The target is protein GrpE from Methanocella.

Target sequence: MDTVEQGEKENMTEPKAEDTAKPGDDELALARKQAEEYKTLAMYLKADLENYKKRAAREREEFARSANESLIMDLLDVYENLERALITARNSDDSMAKGLEMIYSSMKAALEKHGLKPIKTVGEKFDPYLHEAVMQAVDNDHEEDTILEEIQRGYTLNMKVIRCAKVKVSKRGE

Starting minibinder, the first baseline: EEDPDDALRRALEELLRFRRRYPGSDAFVAEFFLPLLDALLASASGSSSSSARRRRAIARYFRDEFLRPVDDDDDDDD

Modelled complex:
Amino acid sequence: MDTVEQGEKENMTEPKAEDTAKPGDDELALARKQAEEYKTLAMYLKADLENYKKRAAREREEFARSANESLIMDLLDVYENLERALITARNSDDSMAKGLEMIYSSMKAALEKHGLKPIKTVGEKFDPYLHEAVMQAVDNDHEEDTILEEIQRGYTLNMKVIRCAKVKVSKRGE
Amino acid sequence: EEDPDDALRRALEELLRFRRRYPGSDAFVAEFFLPLLDALLASASGSSSSSARRRRAIARYFRDEFLRPVDDDDDDDD
């Protein structure tokens, strides 16, 4: 039966056997021996850490493959706060704006890669399965029920509506 | 109206909360969390204004939170 390295820890000598050293030299030699034993124990702990890292990397890949609606909904909070930070930084001409734009674009690409898509609004025909009309305005330049403005962005995830878009729609004057 | 520091701080807090809620999300979260900290620090670089000091404090706090050694073992009761 092979001896596994985990069992080697218990083979560490209690620092009590010192064969040949003088009393003062015995203390120094014992301290060096203990330091060497602690160094070996640190190597085992490092190996355990590397195993945790491998597991975490595998779990990251499984996480990316198993994204679901509730996970994506939780990410929307991050995504929208990031978008708000970007818009605010642009409006105040803040030096963070360019860095925020790059990060926002990266998160957008990652979310879209996993099937998140914004619901199209302005210029589209109102569709009660995709949109919620929260405002109406008289506008004789468009067909009735044309979306004039997006009030809140909605999203689909893999063709499923996870949040309707809130919109302002046209109404014919009569 | 919210300033960009408040919105960004909230985004950072939510990324940390997301990481805790979804095991295995560390690398995904890091792709956004760490560059956001870098953007904060870059915007404060070379300045001694109160705004720059606040941004450095925000970045330091969140960097420490993200890099805190986490034997995120399943023994915790949270």
């Amino acid at each position: 039966m092979d001896t596994v390295e985990q069992g080697e820890k218990e083979n560490m000598t209690e620092p009590k056997a010192e064969d040949t050293a003088k009393p003062g030299d015995d203390e120094l030699a014992l301290a060096r021996k203990q330091a060497e034993e602690y160094k070996t124990l640190a190597m085992y702990l490092k190996a355990d850490l590397e195993n945790y890292k491998k597991r975490a990397a595998r779990e990251r890949e499984e996480f990316a493959r198993s994204a679901n609606e509730s996970l994506i909904m939780d990410l929307l909070d991050v995504y929208e706060n990031l978008e708000r930070a970007l818009i605010t930084a642009r409006n105040s001409d803040d030096s963070m704006a360019k860095g925020l734009e790059m990060i926002y674009s990266s998160m957008k690409a990652a979310l879209e890669k996993h099937g998140l898509k914004p619901i199209k609004t302005v210029g589209e025909k109102f569709d009660p399965y995709l949109h919620e009309a929260v405002m109406q305005a008289v506008d004789n330049d468009h067909e009735e029920d044309t979306i004039l403005e997006e009030i809140q962005r909605g999203y689909t995830l893999n063709m499923k509506v996870i949040r309707c878009a809130k919109v302002k729609v046209s109404k014919r004057g009569e | 109206e919210e300033d960009p520091d408040d919105a960004l701080r909230r985004a950072l807090e939510e990324l940390l909360r997301f990481r805790r809620r979804y095991p295995g999300s560390d690398a995904f979260v890091a792709e956004f969390f760490l560059p956001l900290l870098d953007a904060l620090l870059a915007s404060a670089s070379g300045s001694s204004s109160s705004s720059a000091r606040r941004r450095r404090a925000i970045a330091r706090y969140f960097r420490d939170e993200f890099l805190r050694p986490v034997d995120d073992d399943d023994d915790d009761d949270d």

All structures and binding outcomes described here are computed predictions, not measurements.

## Variant 1: positions 14, 36 and 40

The binder receives proline in place of Glu14, phenylalanine in place of Leu36 and valine in place of Leu40. Glu14 lies near the target's like-charged Asp77, while Leu36 and Leu40 rest on target Ile103 and Met96, respectively. Predicted binding is worse than that of the baseline, which stands. Phe36 spreads over target Met96, Gly99, Leu100 and Ile103, but Val40 loses contact and binder Arg55 loses its salt bridge to target Asp94. Proline may also disturb the first helix, though the effects cannot be separated.

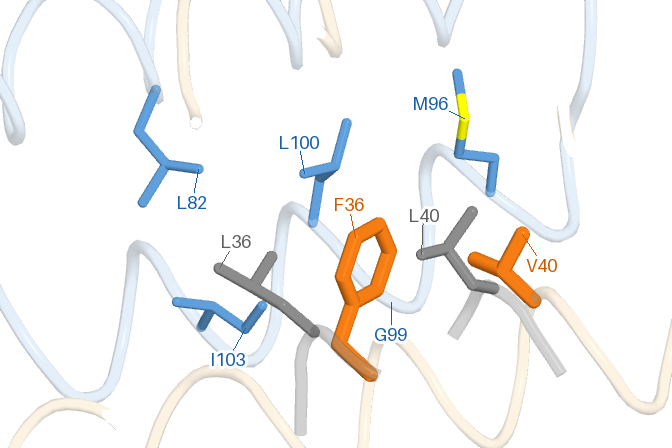
Phenylalanine for Leu36 and valine for Leu40, with old side chains gray, new ones orange, and target residues including Met96 and Ile103 blue. Here and below, any dashes link polar atoms that lie close in one sampled model; the description keeps to bonds found in a majority of the models.

## Variant 2: position 55

Tryptophan goes in place of Arg55, a third-helix residue that pairs with target Asp94 and leans on Met96. In short, the prediction is much worse binding, and the replacement is dropped. No reliable bound arrangement emerges, plausibly because a bulky, neutral ring cannot supply the salt bridge.

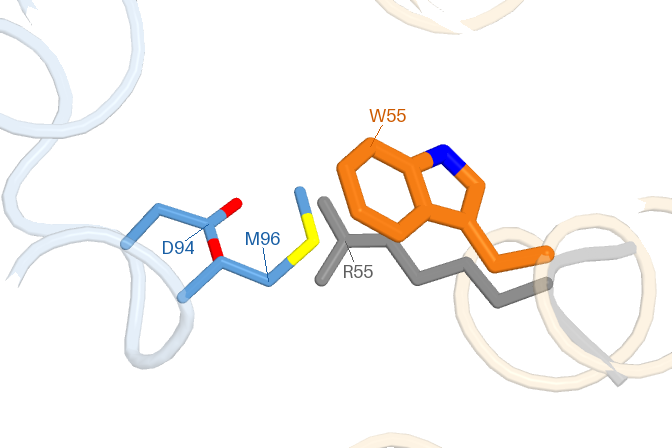
Tryptophan in place of Arg55, with target Asp94 and Met96.

## Variant 3: position 4

Alanine goes in place of Pro4, which meets target Thr88 and Ala89 from the start of the first helix. The computed binding outlook is positive, and Ala4 enters the baseline. It touches the same residues, while distant binder Tyr22 gains a hydrogen bond to the backbone of target Ser70. Local contacts do not explain the gain, but removing the rigid ring may let the helix settle differently.

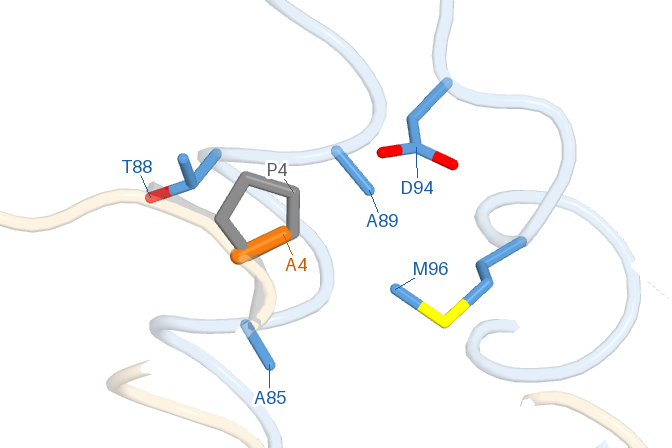
Alanine in place of Pro4, near target Thr88 and Ala89.

## Variant 4: positions 11, 22 and 25

This variant has threonine in place of Ala11, leucine in place of Tyr22 and threonine in place of Ser25. Ala11 touches target Asn81, and Ser25 target Phe63. From a loop, Tyr22 contacts target Phe63 and Leu71 and hydrogen-bonds to Asp74 and the Ser70 backbone. Against the baseline, the computed outcome is strongly negative, and none is kept. The binder has no dependable placement. Leucine's inability to make tyrosine's hydrogen bonds is one possible cause.

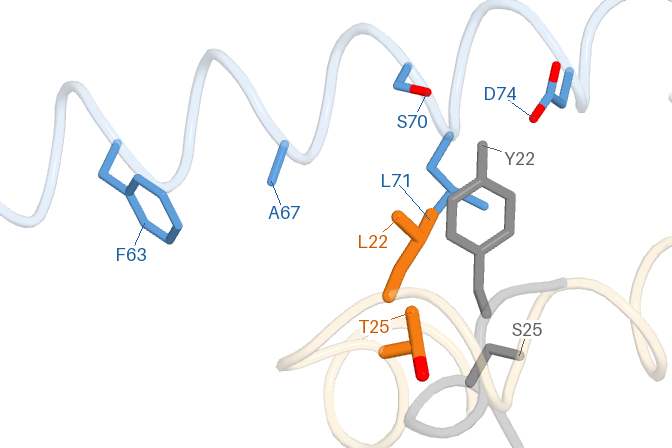
Leucine for Tyr22 and threonine for Ser25, near target Phe63, Ser70 and Asp74.

## Variant 5: position 27

Proline goes in place of Ala27, which touches target Ala56 from the second helix. With it, modelled binding appears unaffected, and the baseline stands. Pro27 has no lasting partner, suggesting that the old contact contributes little.

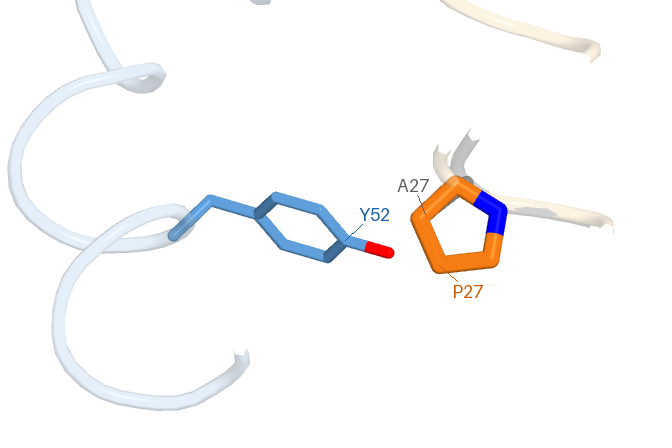
Proline in place of Ala27, with target Tyr52.

## Variant 6: positions 2, 18 and 34

The binder takes aspartate in place of Glu2, leucine in place of Phe18 and phenylalanine in place of Leu34. Glu2 grazes target Arg84 and Thr88, Phe18 covers target Phe63, Leu71, Asp74 and Leu75, and Leu34 meets target Leu49. Predicted binding is far worse than the baseline's, so all are discarded. The binder shifts, Leu18 misses Phe63, and the other two new residues make no stable contact. The smaller leucine may underfill the hydrophobic patch, but it is not tested alone.

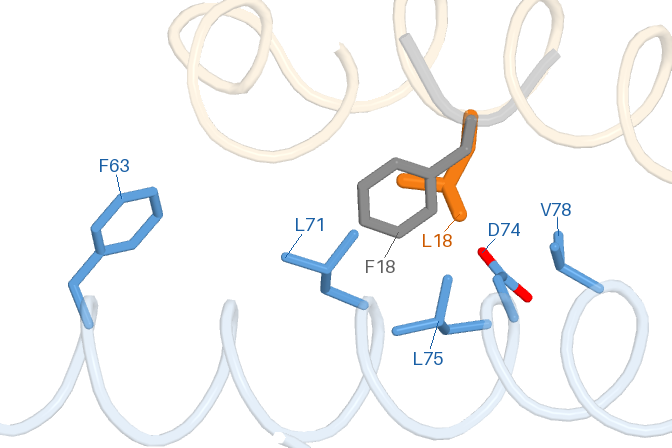
Leucine in place of Phe18, near target Phe63, Leu71 and Leu75.

## Variant 7: positions 4, 9 and 61

Proline returns in place of Ala4, with alanine in place of Arg9 and arginine in place of Tyr61. Of the old residues, only Ala4 consistently touches the target, at Thr88 and Ala89. The prediction, in brief, is worse binding, and the baseline stays. Pro4 keeps those partners, but binder Glu31 parts from target Arg60. The result fits the earlier preference for alanine over proline, though the other replacements may contribute.

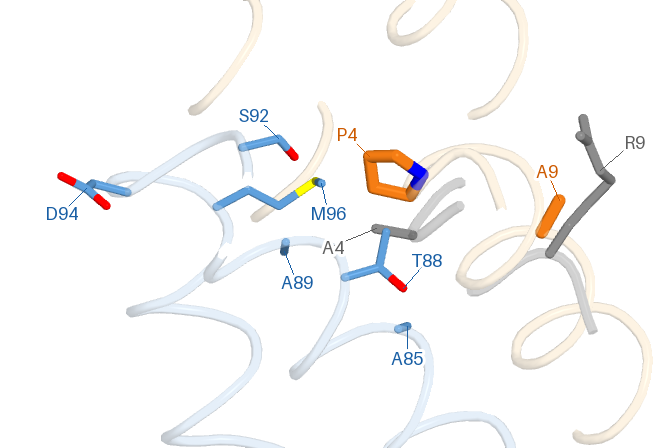
Proline for Ala4 and alanine for Arg9, with target Thr88 and Ala89.

## Variant 8: positions 21, 22 and 61

Lysine goes in place of Arg21, and arginine in place of both Tyr22 and Tyr61. Arg21 pairs with target Asp74, Tyr22 engages target Phe63, Ser70, Leu71 and Asp74, and Tyr61 has no regular partner. The predicted binding outlook is negative, and the variant is set aside. Lys21 preserves the salt bridge, but Arg22 retains only Leu71, and binder Phe18 loses Phe63. Losing Tyr22's ring and hydrogen bonds is a likely cost.

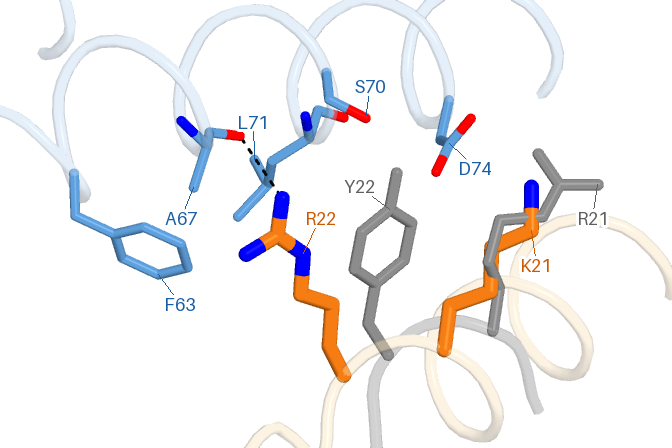
Arginine for Tyr22 and lysine for Arg21, near target Ser70, Leu71 and Asp74.

## Variant 9: positions 11, 14 and 21

The first helix receives valine in place of Ala11, methionine in place of Glu14 and lysine in place of Arg21. Ala11 touches target Asn81, Glu14 lies against target Asp77 and Val78, and Arg21 pairs with target Asp74. Compared with the baseline, the computed outcome is positive for binding, and all three carry forward. Val11 additionally reaches target Leu82, Met14 spans Asp77, Val78 and Asn81, and Lys21 keeps the salt bridge. Fuller packing and relief of repulsion from Asp77 may both help.

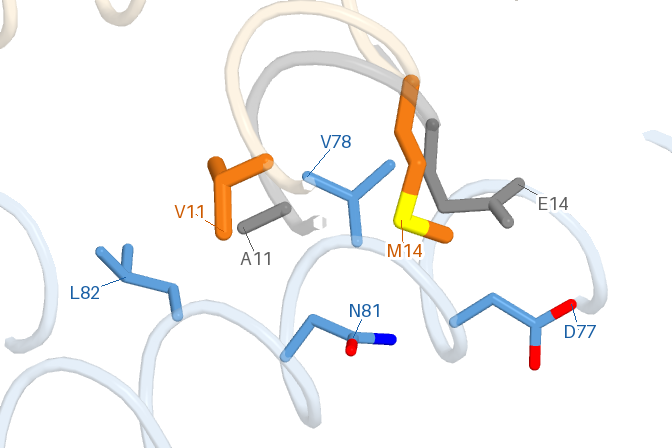
Methionine for Glu14 and valine for Ala11, with target Asp77, Val78, Asn81 and Leu82.

## Variant 10: position 39

Leucine goes in place of Ala39, which faces target Gly99 from the second helix. In its presence, predicted binding appears unchanged, so alanine stays. Leu39 also reaches target Met96 and Leu100, but binder Ser43 leaves Met96 and binder Arg55 trades target Asp94 for Asp93. The gains and losses may cancel.

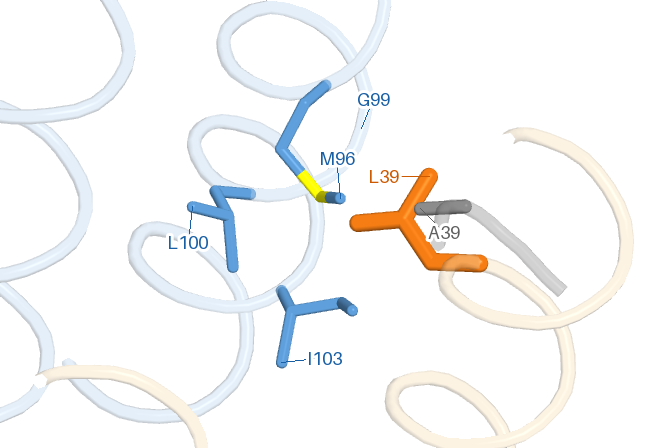
Leucine in place of Ala39, near target Met96, Gly99 and Leu100.

## Variant 11: positions 21, 32 and 66

This variant has alanine in place of Lys21, valine in place of Phe32 and tyrosine in place of Phe66. Lys21 pairs with target Asp74, Phe32 covers target Ile103, Ser106 and Met107, and Phe66 meets target Tyr52. Binding is predicted to be far worse than the baseline's, and none is retained. No trustworthy complex emerges. Removing a charge and shrinking a large hydrophobic side chain could each matter, as could the added hydroxyl.

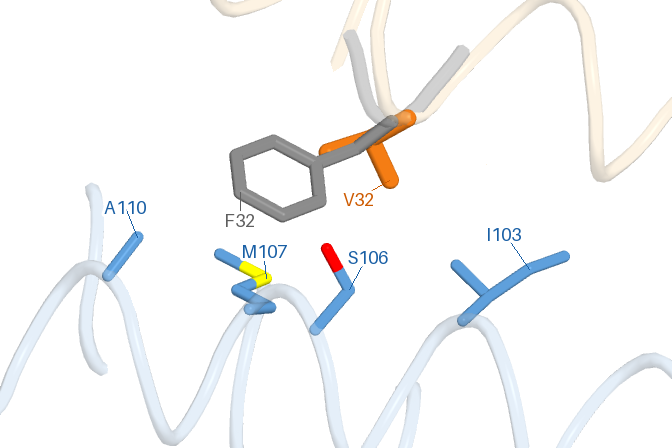
Valine in place of Phe32, near target Ile103, Ser106 and Met107.

## Variant 12: position 66

Asparagine goes in place of Phe66, which rests on target Tyr52 from the third helix. Put briefly, much worse binding is expected, and phenylalanine stays. The binder cannot be placed with confidence. A small polar side chain probably fails to replace the ring's packing, whether against the target or within the binder.

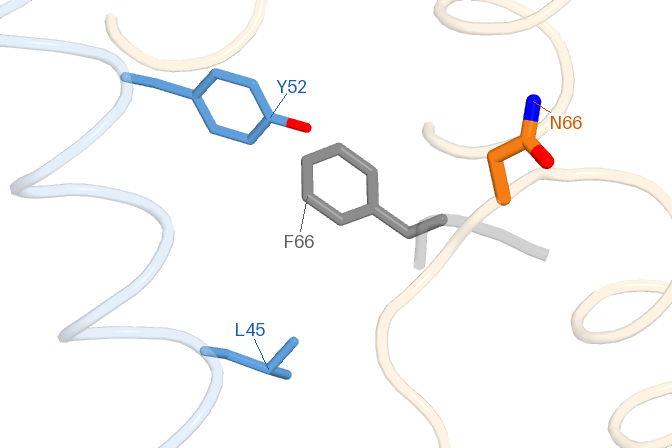
Asparagine in place of Phe66, with target Leu45 and Tyr52.

## Variant 13: positions 4, 39 and 41

The binder takes serine in place of Ala4, glycine in place of Ala39 and valine in place of Leu41. The alanines touch target Ala89 and Gly99, respectively, and the leucine touches the target's Tyr38 and Leu41. The computed binding outlook is neutral, leaving the baseline unchanged. Ser4 and Gly39 only brush the target and Val41 loses contact, so the old contacts seem dispensable.

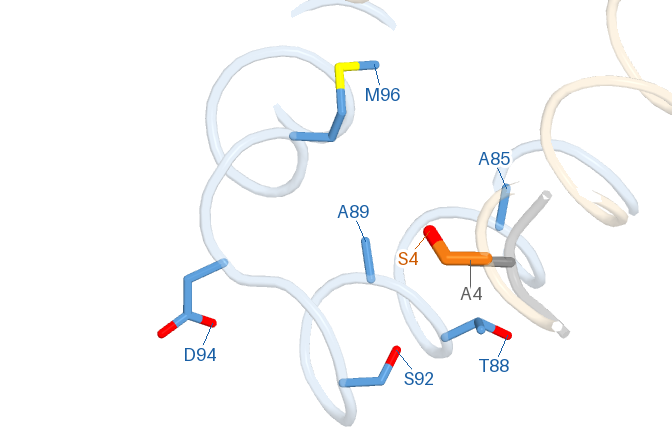
Serine in place of Ala4, near target Thr88, Ala89 and Ser92.

## Variant 14: positions 14, 31 and 67

Tyrosine goes in place of Met14, proline in place of Glu31 and isoleucine in place of Leu67. Met14 spans target Asp77, Val78 and Asn81, Glu31 pairs with target Arg60, and Leu67 touches target Tyr44. Relative to the baseline, the computed outcome is negative, and all are dropped. Tyr14 keeps methionine's partners, but the Arg60 and Tyr44 contacts vanish and binder Tyr22 loses some hydrogen bonding. Those losses, or proline straining the second helix, may be responsible.

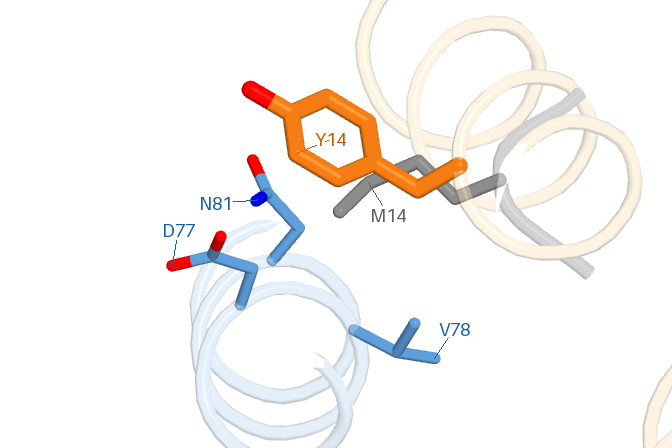
Tyrosine in place of Met14, with target Asp77, Val78 and Asn81.

## Variant 15: positions 31, 36 and 66

This variant has arginine in place of Glu31, phenylalanine in place of Leu36 and histidine in place of Phe66. The old residues engage target Arg60, Ile103 and Tyr52, respectively. With these replacements, modelled binding appears greatly diminished, and the baseline holds. The binder shifts, and although Phe36 touches target Gly99 and Ile103, Arg31 and His66 disengage. Charge reversal near Arg60 and a more polar residue at 66 are plausible causes.

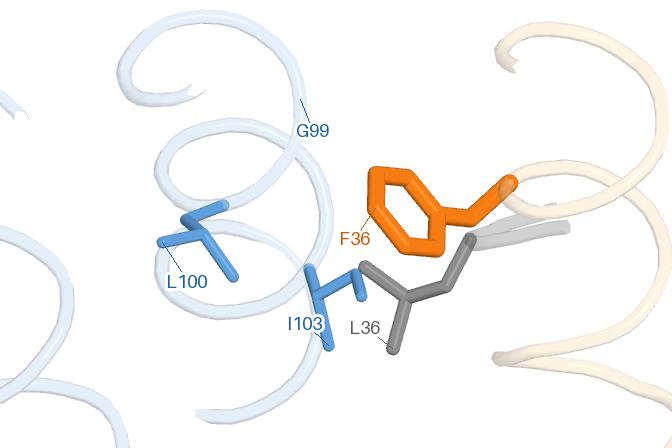
Phenylalanine in place of Leu36, with target Gly99, Leu100 and Ile103.

## Variant 16: positions 7, 8 and 12

The first helix receives isoleucine in place of Ala7, valine in place of Leu8 and methionine in place of Leu12. Ala7 touches target Ala85, Leu8 touches target Met96, and Leu12 has no persistent partner. Predicted binding is better than the baseline's, and all three are adopted. The binder shifts, with Ile7 covering target Arg84, Ala85 and Thr88, Val8 meeting target Met96 and Leu100, and Met12 off the interface. Broader packing here may outweigh contacts lost with target Phe63, Leu82 and Gly99.

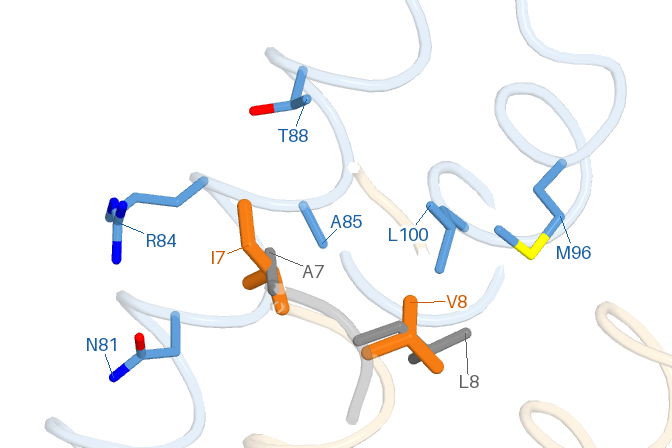
Isoleucine for Ala7 and valine for Leu8, near target Arg84, Ala85, Thr88, Met96 and Leu100.

## Variant 17: position 39

Glutamate goes in place of Ala39, which now only skims target Met96, Gly99 and Ile103. In short, no change in binding is predicted, and alanine remains. Glu39 settles against Met96 and Gly99, while binder Leu40 and Ser43 leave Met96. As with leucine, a longer side chain seems merely to exchange contacts.

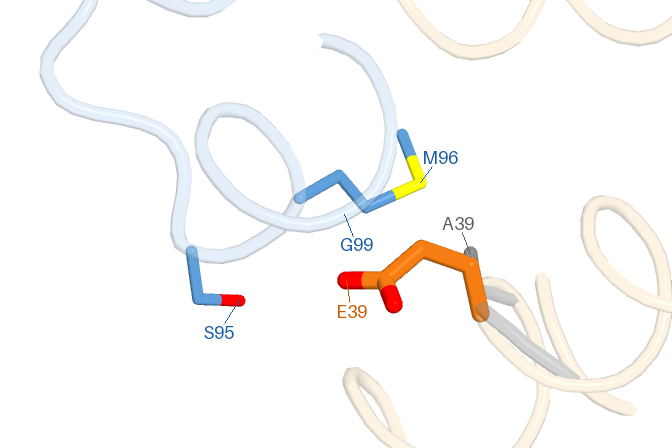
Glutamate in place of Ala39, with target Ser95, Met96 and Gly99.

## Variant 18: position 55

Isoleucine goes in place of Arg55, the partner of target Asp94 and Met96. The computed binding outlook is strongly negative, and arginine stays. The binder sits differently, and Ile55 makes no lasting contact. Together with the tryptophan result, this suggests that hydrophobic bulk cannot replace arginine's charge and reach.

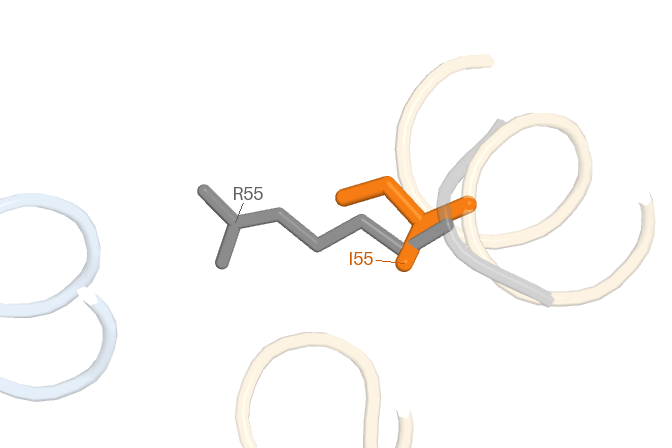
Isoleucine in place of the binder's Arg55.

## What the target wants

The best design is variant 16, predicted to bind far better than the start, with a confidently modelled interface. It carries the replacements Ala4, Ile7, Val8, Val11, Met12, Met14 and Lys21.

Final sequence: EEDADDIVRRVMEMLLRFRRKYPGSDAFVAEFFLPLLDALLASASGSSSSSARRRRAIARYFRDEFLRPVDDDDDDDD

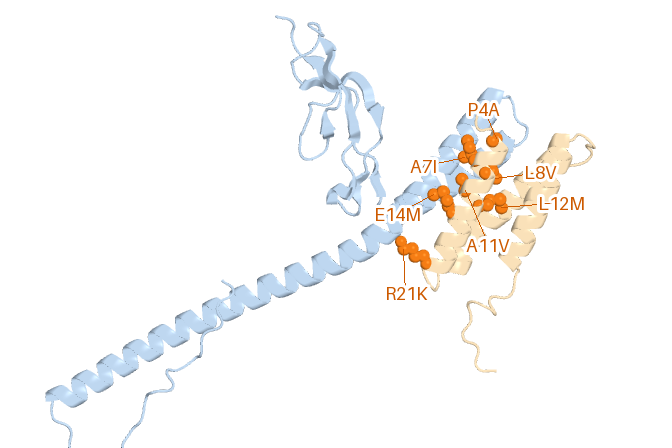
The final complex, with the target pale blue, the binder pale orange and side chains that differ from the start as orange spheres.

The predictions favor a largely nonpolar face on the binder's first helix: alanine over proline at 4, branched side chains at 7, 8 and 11, and methionine over glutamate at 14, beside target Asp77. Of these, only Ala4 is tested alone. They also favor positive charges opposite the target's aspartates, most clearly Arg55 at Asp94, while either lysine or arginine at 21 pairs with Asp74.

The binder's aromatic residues appear worth keeping: Phe18 and hydrogen-bonding Tyr22 around target Leu71 and Asp74, and Phe32 on target Ile103 and Met107, although this evidence comes from combined replacements. Phe66 matters when changed alone, even though its contact with target Tyr52 is absent from the final interface.

Extra bulk at binder position 39 brings no predicted gain. The predictions argue against hydrophobic replacements for Arg55, a small polar residue at 66 and, less certainly, smaller side chains at 18, 22 or 32, phenylalanine at 36, and proline at 14 or 31.